Reading a minibinder interface, mutant by mutant

An arginine stands out from a helix of our target, with glutamates, a histidine and a leucine for neighbours. Nearby, a strand turns into a short loop beside another helix. This is our site, on a pyridoxamine 5'-phosphate oxidase family protein from Streptomyces. Every structure and binding effect here is computed rather than measured.

The target sequence: MKSDPAVTTPSSPAVSMPGRQMEELSADEALQLLGTVELGRIVFTRHALPAVRPVNHLLDAGDIIVQVQDGSTLAAVLAAQGDAGVVVAYEADVIDQGERLGWSVVATGYATVVTAPSEIERYGHLLQPWVEGTASGAIRIRPDIVTGFRLRESST

The starting 68-residue minibinder: MKELADEVFAVEREVLRRGGITPEGSRLSKEASAAYSYAKENGNEEAERRLREIKRKLEEFLERLDRQ

Co-folded model of the target and the binder:
């Protein structure tokens, strides 16, 4: 009991939070939702350990296009693999912790470096970084497995 | 011209945000990028016309998505 303020917060009577249901998303619904946000997390293997990086993305014909900075760990991992690519997971979500509503999506597939000059220019144009710095590259993730869930109010 | 190009860019990003799962969204984005390239090399009435035309197509695409 460290607080003894005379102030009380005026409020309506407390309402118990309604329960939530977890609805599994179809692959198409999940990928569509992933496209509605610009920030996600790419999960990849570095030195035999999982690594996770927040990155900007967009969808293009169902592929996930990710902005990567030159000299980043991710760029180095992909450069070492060349055209063979690397299996990654990509996660994005919108979850309101107070409302406990929203969705989460994970896409798994191969990531490769975008090398066509016109696509490098286009994606550099379209990807607006949230972190200032020398942004210069793009990675394409072709989703093989897409899963996700939605938290929604219980139907009644 | 700069303001029009900025407007087209904003709509292009929205098209990919909402319709990037489909081939049509990708095709429209590529057309918008081509119009940007043309306008960068040719600051003329044709460049402006191309930007206005692709902006209209992008907006119509978004309206179709709203109806789905």
């Amino acid at each position: 009991m460290k607080s003894d303020p005379a102030v009380t917060t005026p409020s309506s009577p407390a309402v118990s939070m309604p329960g939530r249901q977890m609805e599994e998303l179809s692959a198409d619904e999940a990928l569509q939702l992933l496209g509605t946000v610009e920030l996600g997390r790419i999960v990849f293997t570095r030195h035999a350990l999982p690594a996770v990086r927040p990155v900007n993305h967009l969808l293009d014909a169902g592929d996930i296009i990710v902005q990567v900075q030159d000299g980043s760990t991710l760029a180095a991992v992909l450069a070492a693999q060349g055209d063979a690519g690397v299996v990654v997971a990509y996660e994005a979500d919108v979850i309101d912790q107070g409302e406990r509503l929203g969705w989460s999506v994970v896409a798994t597939g191969y990531a490769t470096v975008v090398t066509a000059p016109s696509e490098i220019e286009r994606y550099g144009h379209l990807l607006q970084p949230w972190v200032e710095g020398t942004a210069s590259g793009a990675i394409r993730i072709r989703p093989d497995i897409v899963t996700g869930f939605r938290l929604r109010e219980s139907s009644t | 011209m700069k303001e029009l190009a900025d407007e087209v860019f904003a709509v292009e990003r929205e098209v990919l945000r909402r319709g990037g799962i489909t081939p049509e969204g990708s095709r429209l984005s590529k057309e918008a990028s081509a119009a940007y390239s043309y306008a960068k090399e040719n600051g003329n009435e044709e460049a402006e016309r191309r930007l206005r035309e692709i902006k209209r197509k992008l907006e119509e695409f978004l309206e179709r998505l709203d109806r789905q």

The binder's first helix meets target T36, H125, L126 and Q128, its second lies along the arginine, R122, and the loop between them reaches target L31, A61 and G62. Every mutation is in the binder, and each mutant is made from and compared with the incumbent, the best design so far.

Does I21G, in the binder's loop, help or hurt? It hurts predicted binding. The isoleucine rests against target L31, whereas glycine only grazes target L59, A61 and G62, and the backbone hydrogen bond from binder R18 to target Q32 disappears. Removing the side chain probably costs a hydrophobic anchor and loosens the loop. The starting design stays.

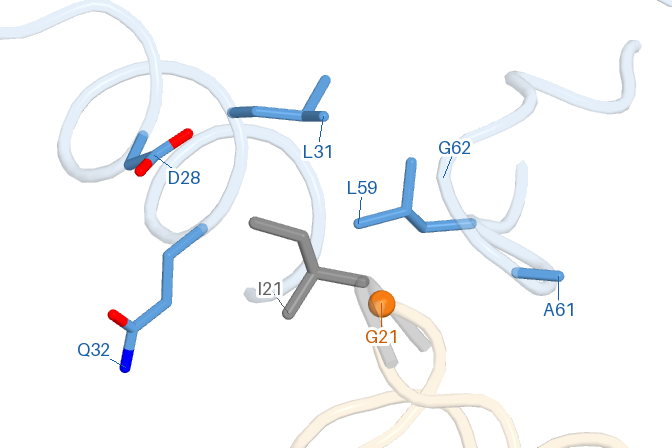
I21G near target L31, Q32 and A61, with the old side chain gray, the new one orange and target residues blue. Dashes in these pictures mark polar contacts in a single prediction; the text goes by what most predictions agree on, which may be fewer bonds.

Is F9I, in the first helix, something we would regret ordering? No, it is predicted to improve binding. Phenylalanine contacts target H125 and L126, and isoleucine keeps only H125. But new hydrogen bonds join binder R13 to the backbone of target H125, and binder S37 to target E121. Perhaps the different hydrophobic shape lets the helices settle better. This mutant becomes the incumbent.

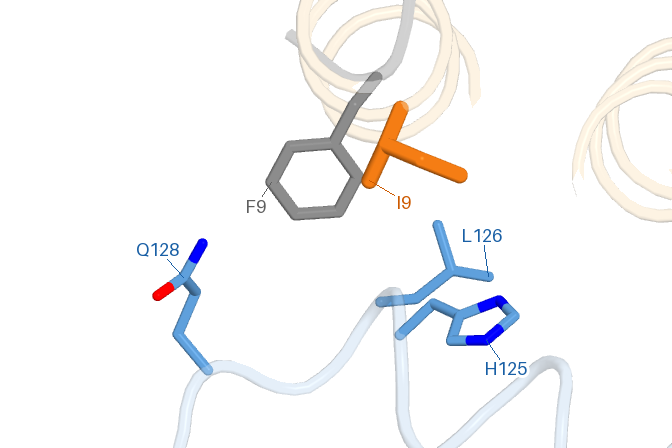
F9I with target H125, L126 and Q128.

How does K40R, in the second helix, affect the favourability of binding? The computed favourability goes up. Lysine brushes target E121 and H125, and arginine brushes only E121, so the contacts do not explain the gain, although arginine is a natural partner for a carboxylate. We carry R40 forward.

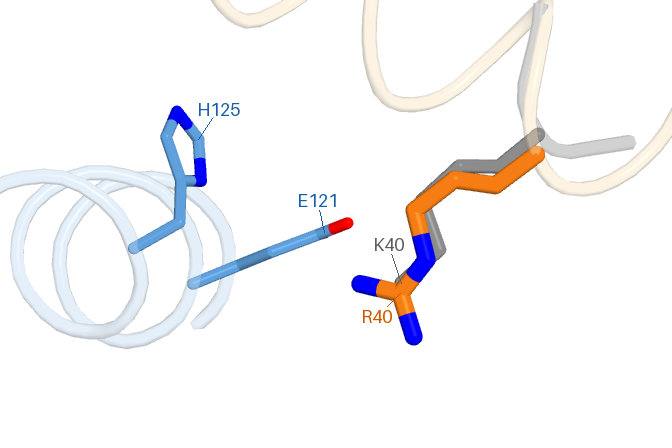
K40R with target E121 and H125.

Which way does binding move with I9W, I21V and Y36H together? Upward, by prediction. In the first helix, tryptophan covers both target H125 and L126, and binder R13 also settles against L126. In the loop, valine keeps target L31 and adds Q32. In the second helix, histidine gives up the tyrosine's contact with target H125, while binder S33 eases off target R122 and binder S37 loses its bond to target E121. Better nonpolar fit may outweigh those losses, but no one mutation can take the credit. All three enter the incumbent, whose R40 forms a salt bridge with target E121.

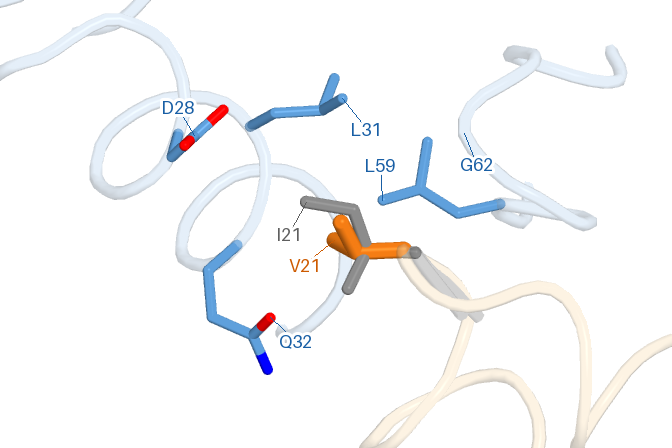
I21V with target L31, Q32 and L59.

A quick check on V21S in the loop, with K30T and S33G in the second helix: gain, loss or wash? A large predicted loss. Serine gives up the valine's hold on target L31, and binder R18 loses its bond to target Q32. Threonine relieves the like-charge pairing of lysine with target R122 but sacrifices their close contact, and position 33 stays marginal. Binder E12 gains a salt bridge to R122. The loop change echoes I21G, though glycine may also weaken the helix. The incumbent stands.

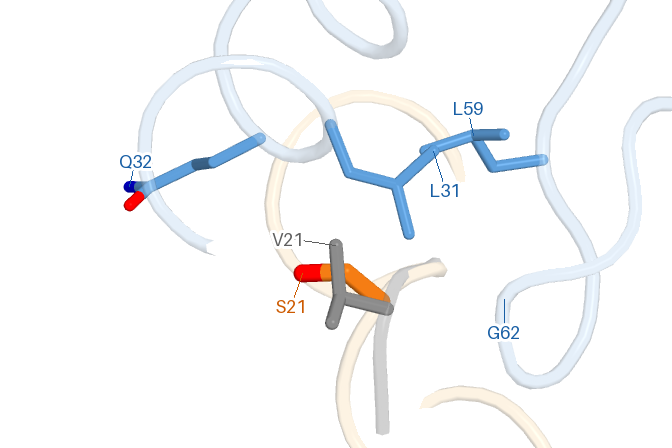
V21S with target L31, Q32, L59 and G62.

Do G20N and T22R in the loop, with R40F in the second helix, help or hurt? They badly hurt modelled binding. Glycine's backbone hydrogen bonds to the backbone of target A61 and G62, whereas asparagine bonds to that of L59 and A61. Position 22 loses its faint touch on target A61, and phenylalanine leans on target E121 with no charge to offer it. Binder S26 also lets go of target D60. The blame cannot be divided, and we keep none of these.

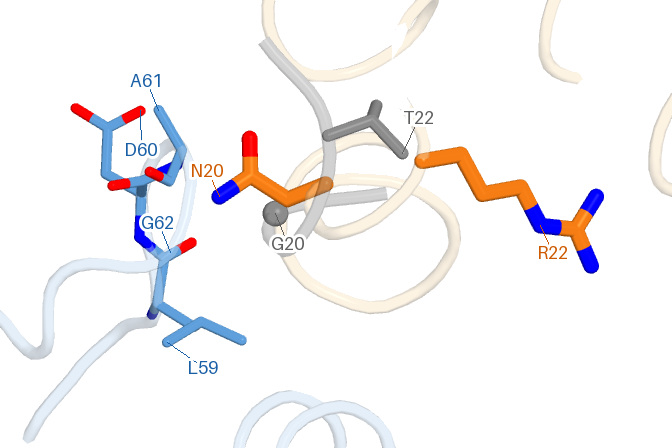
G20N and T22R with target L59, D60, A61 and G62.

Would we regret ordering R17Y, in the first helix? Probably, as predicted binding gets much worse. Arginine lies against target T36, while tyrosine moves to target E38 and L58 and hydrogen bonds to the backbone of H57. That sounds richer, but binder R13, R18 and G20 lose their bonds to target H125, Q32 and G62, respectively. Accommodating the ring seems to shift the binder, and we keep the arginine.

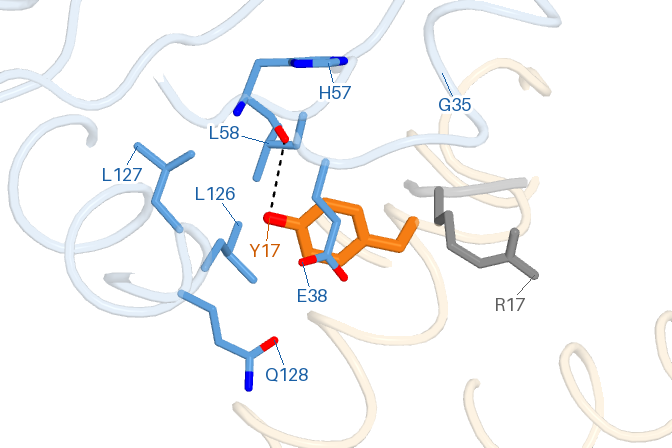
R17Y with target E38, H57 and L58.

What does S29L, in the second helix, do to the thermodynamics of binding? Predicted favourability falls steeply. Serine hydrogen bonds to target R122, and the mutant cannot be placed reliably on the target, so we have no new contacts to read. Leucine lacks the hydroxyl and is plausibly too bulky. S29 stays.

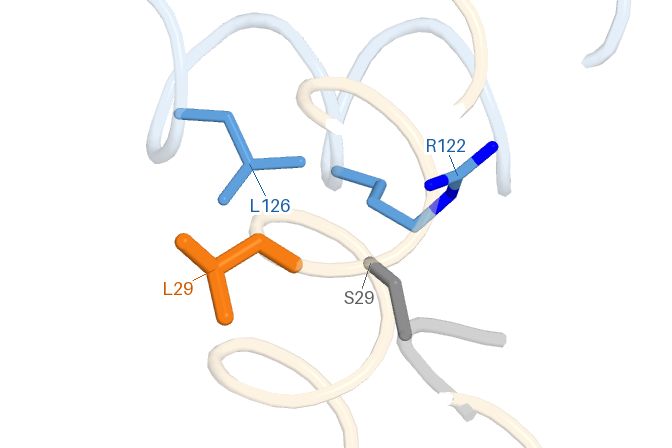
S29L laid onto the earlier design's pose, with target R122 and L126.

In which direction does G20E, in the loop, move binding? Sharply downward, by computation. The glycine's backbone pairing with target A61 and G62 gives way to no dependable binding arrangement. A side chain probably crowds this close approach, and a negative charge near target D60 could add to the trouble. The incumbent is unchanged.

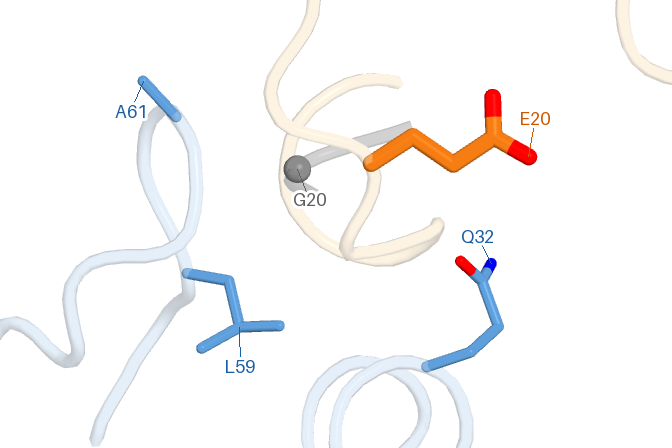
G20E laid onto the earlier design's pose, with target Q32, L59 and A61.

Take L16E in the first helix, G20S in the loop and P23T in the second helix: gain, loss or wash? A heavy computed loss. In the incumbent, leucine lightly touches target L58, L59, D60, R122 and L126, glycine pairs with the target's loop, and proline skims target A61. The mutant's placement is too uncertain to read. A charge among leucines and the loss of glycine are both suspects, and we drop the set.

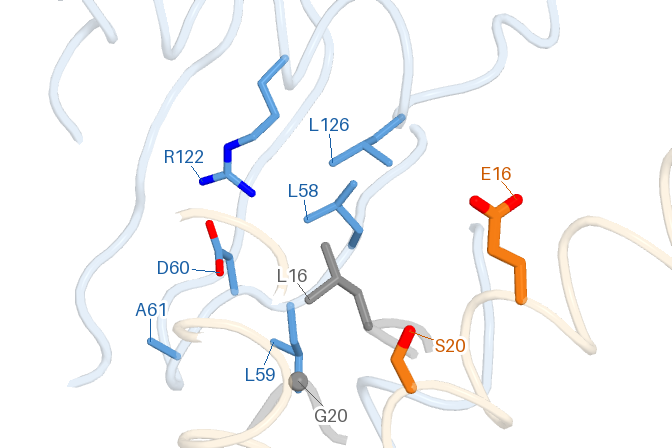
L16E and G20S laid onto the earlier design's pose, with target L58, L59, D60, A61, R122 and L126.

Do W9K, V21K and K30A, in the first helix, loop and second helix, help or hurt? They are predicted to hurt severely. The original residues lie against target H125 and L126, L31 and Q32, and R122, respectively, and no trustworthy complex emerges without them. Lysines likely make poor substitutes on leucine surfaces, though the mutations are not separated. The incumbent holds.

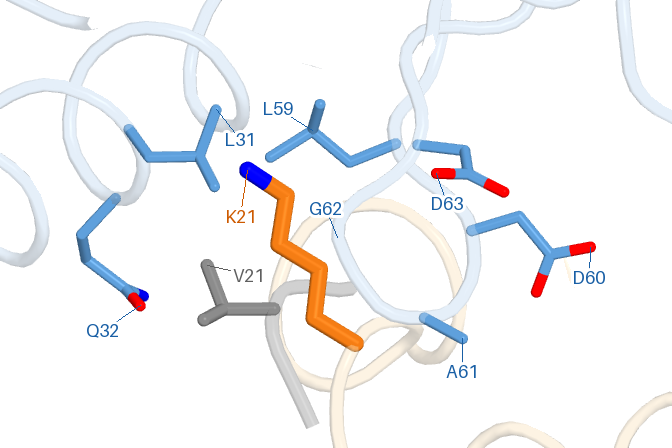
V21K laid onto the earlier design's pose, with target L31, Q32, L59 and D60.

Is G20H, in the loop, an order we would regret? Probably, since expected binding is far weaker. Histidine presses against target G35 and L59 in place of the backbone pairing with A61 and G62. Binder R17 swaps target T36 for a salt bridge with E38, binder V21 leaves target L31, and binder R18 loses target Q32. The ring appears to prise the loop out of position, so glycine stays.

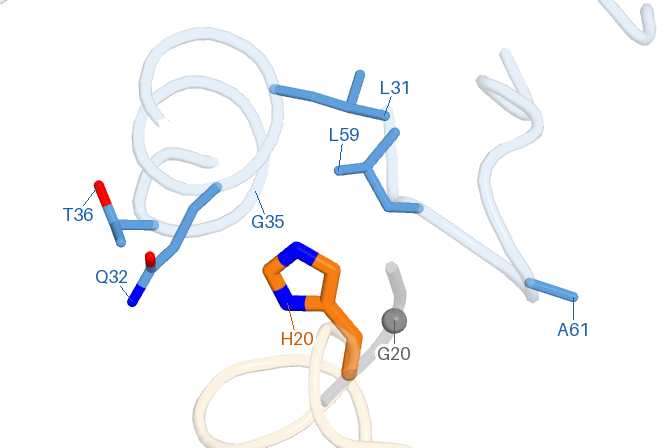
G20H with target L31, Q32, G35 and L59.

How does the favourability of binding respond to S26Q, in the second helix? It drops a long way in the prediction. Glutamine keeps the serine's contact with target A61 but not its hydrogen bond to D60. Binder G20 and R18 lose their backbone bonds too, suggesting that the longer side chain holds the loop away. We retain serine.

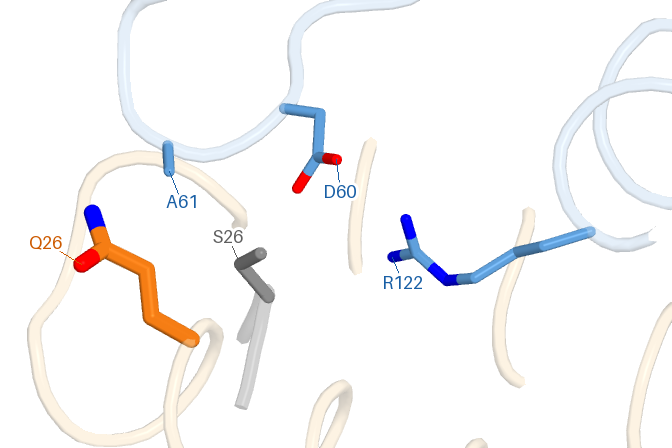
S26Q with target D60, A61 and R122.

Which way does binding go with R18L in the first helix, plus S26T and S29D in the second? Far downward, as modelled. The original residues hydrogen bond to target Q32, D60 and R122, respectively, with R18 using its backbone. Aspartate might look ideal beside an arginine, but the mutant finds no convincing fit, and we cannot say which mutation is responsible. None is kept.

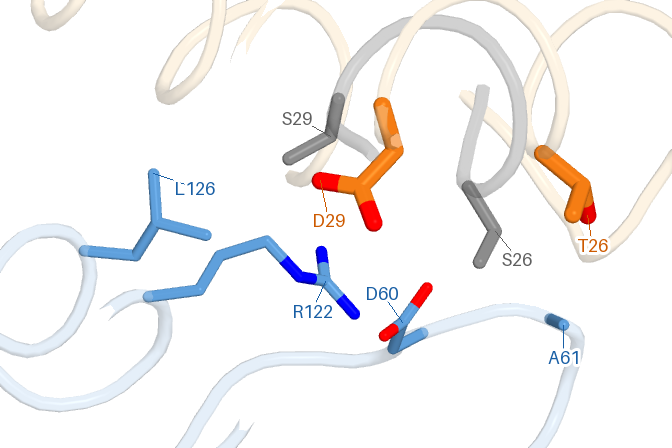
S26T and S29D laid onto the earlier design's pose, with target D60, A61 and R122.

Is S33E, in the second helix, a gain, a loss or a wash? A large predicted loss. Serine scarcely reaches target R122, while glutamate forms a salt bridge with it, as does binder E12. Yet binder R18, G20 and S26 lose their bonds to target Q32, G62 and D60, respectively. Engaging the arginine may pull the binder off its loop contacts. The incumbent remains.

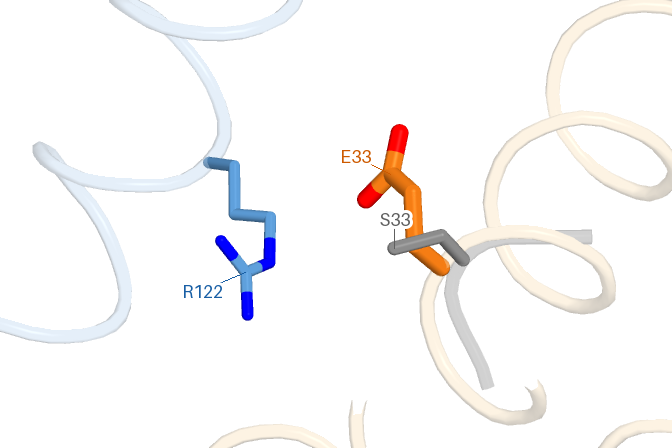
S33E with target R122, the old binder laid onto the new pose.

Does R13K in the first helix, with S26T and R40V in the second, help or hurt? The combination greatly hurts predicted binding. Lysine still lies against target L126 and Q128 but lacks the arginine's hydrogen bonds to the backbone of H125 and L126. Threonine keeps target A61 but misses D60, and valine cannot form the salt bridge to target E121. These polar losses probably add up, and the incumbent stays.

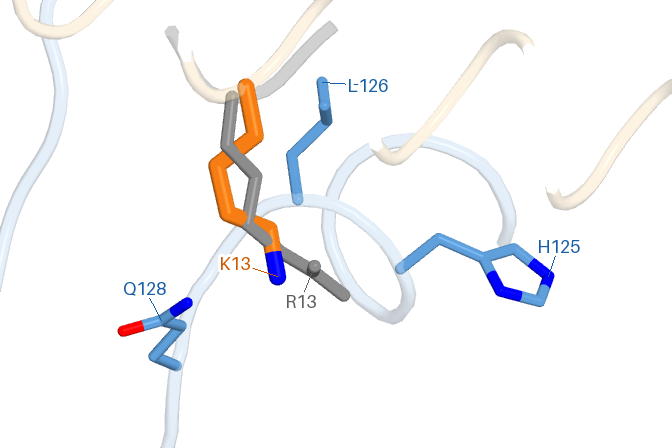
R13K with target H125, L126 and Q128.

The best design overall therefore carries F9W, I21V, Y36H and K40R. It is predicted to bind far better than the start, with a confidently modelled interface.

Its sequence: MKELADEVWAVEREVLRRGGVTPEGSRLSKEASAAHSYARENGNEEAERRLREIKRKLEEFLERLDRQ

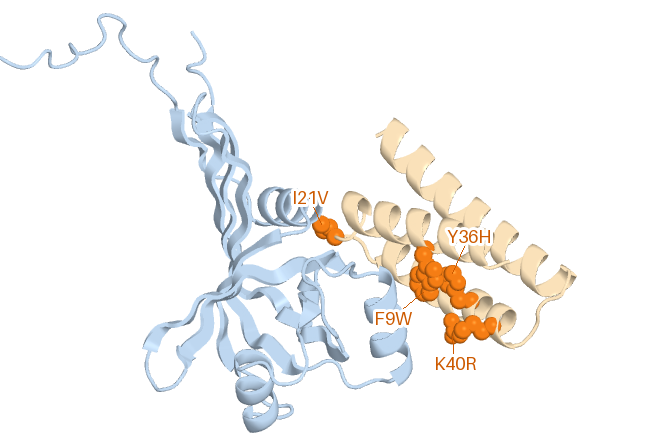
The final complex, with the target pale blue, the binder pale orange and the side chains that differ from the start as orange spheres.

So what does this target want? The predictions favor a closely seated binder loop: glycine at 20 for backbone pairing with target A61 and G62, a branched hydrophobe at 21 against target L31, and the backbone of 18 within reach of target Q32. They favor small serines at binder 26 and 29, bonding to target D60 and R122. They also favor a hydrophobic side chain at binder 9 against target H125, and arginines at binder 13, 17 and 40, facing the H125 and L126 backbone, T36 and E121 of the target, respectively.

They disfavor any tested side chain at binder 20, stripping position 21 bare, a tyrosine at 17, and extra bulk at 26 or 29. Nor do they reward simply pairing charges with target R122: every mutant that gains such a salt bridge also loses hydrogen bonds in or beside the binder's loop, and is predicted to bind much more weakly.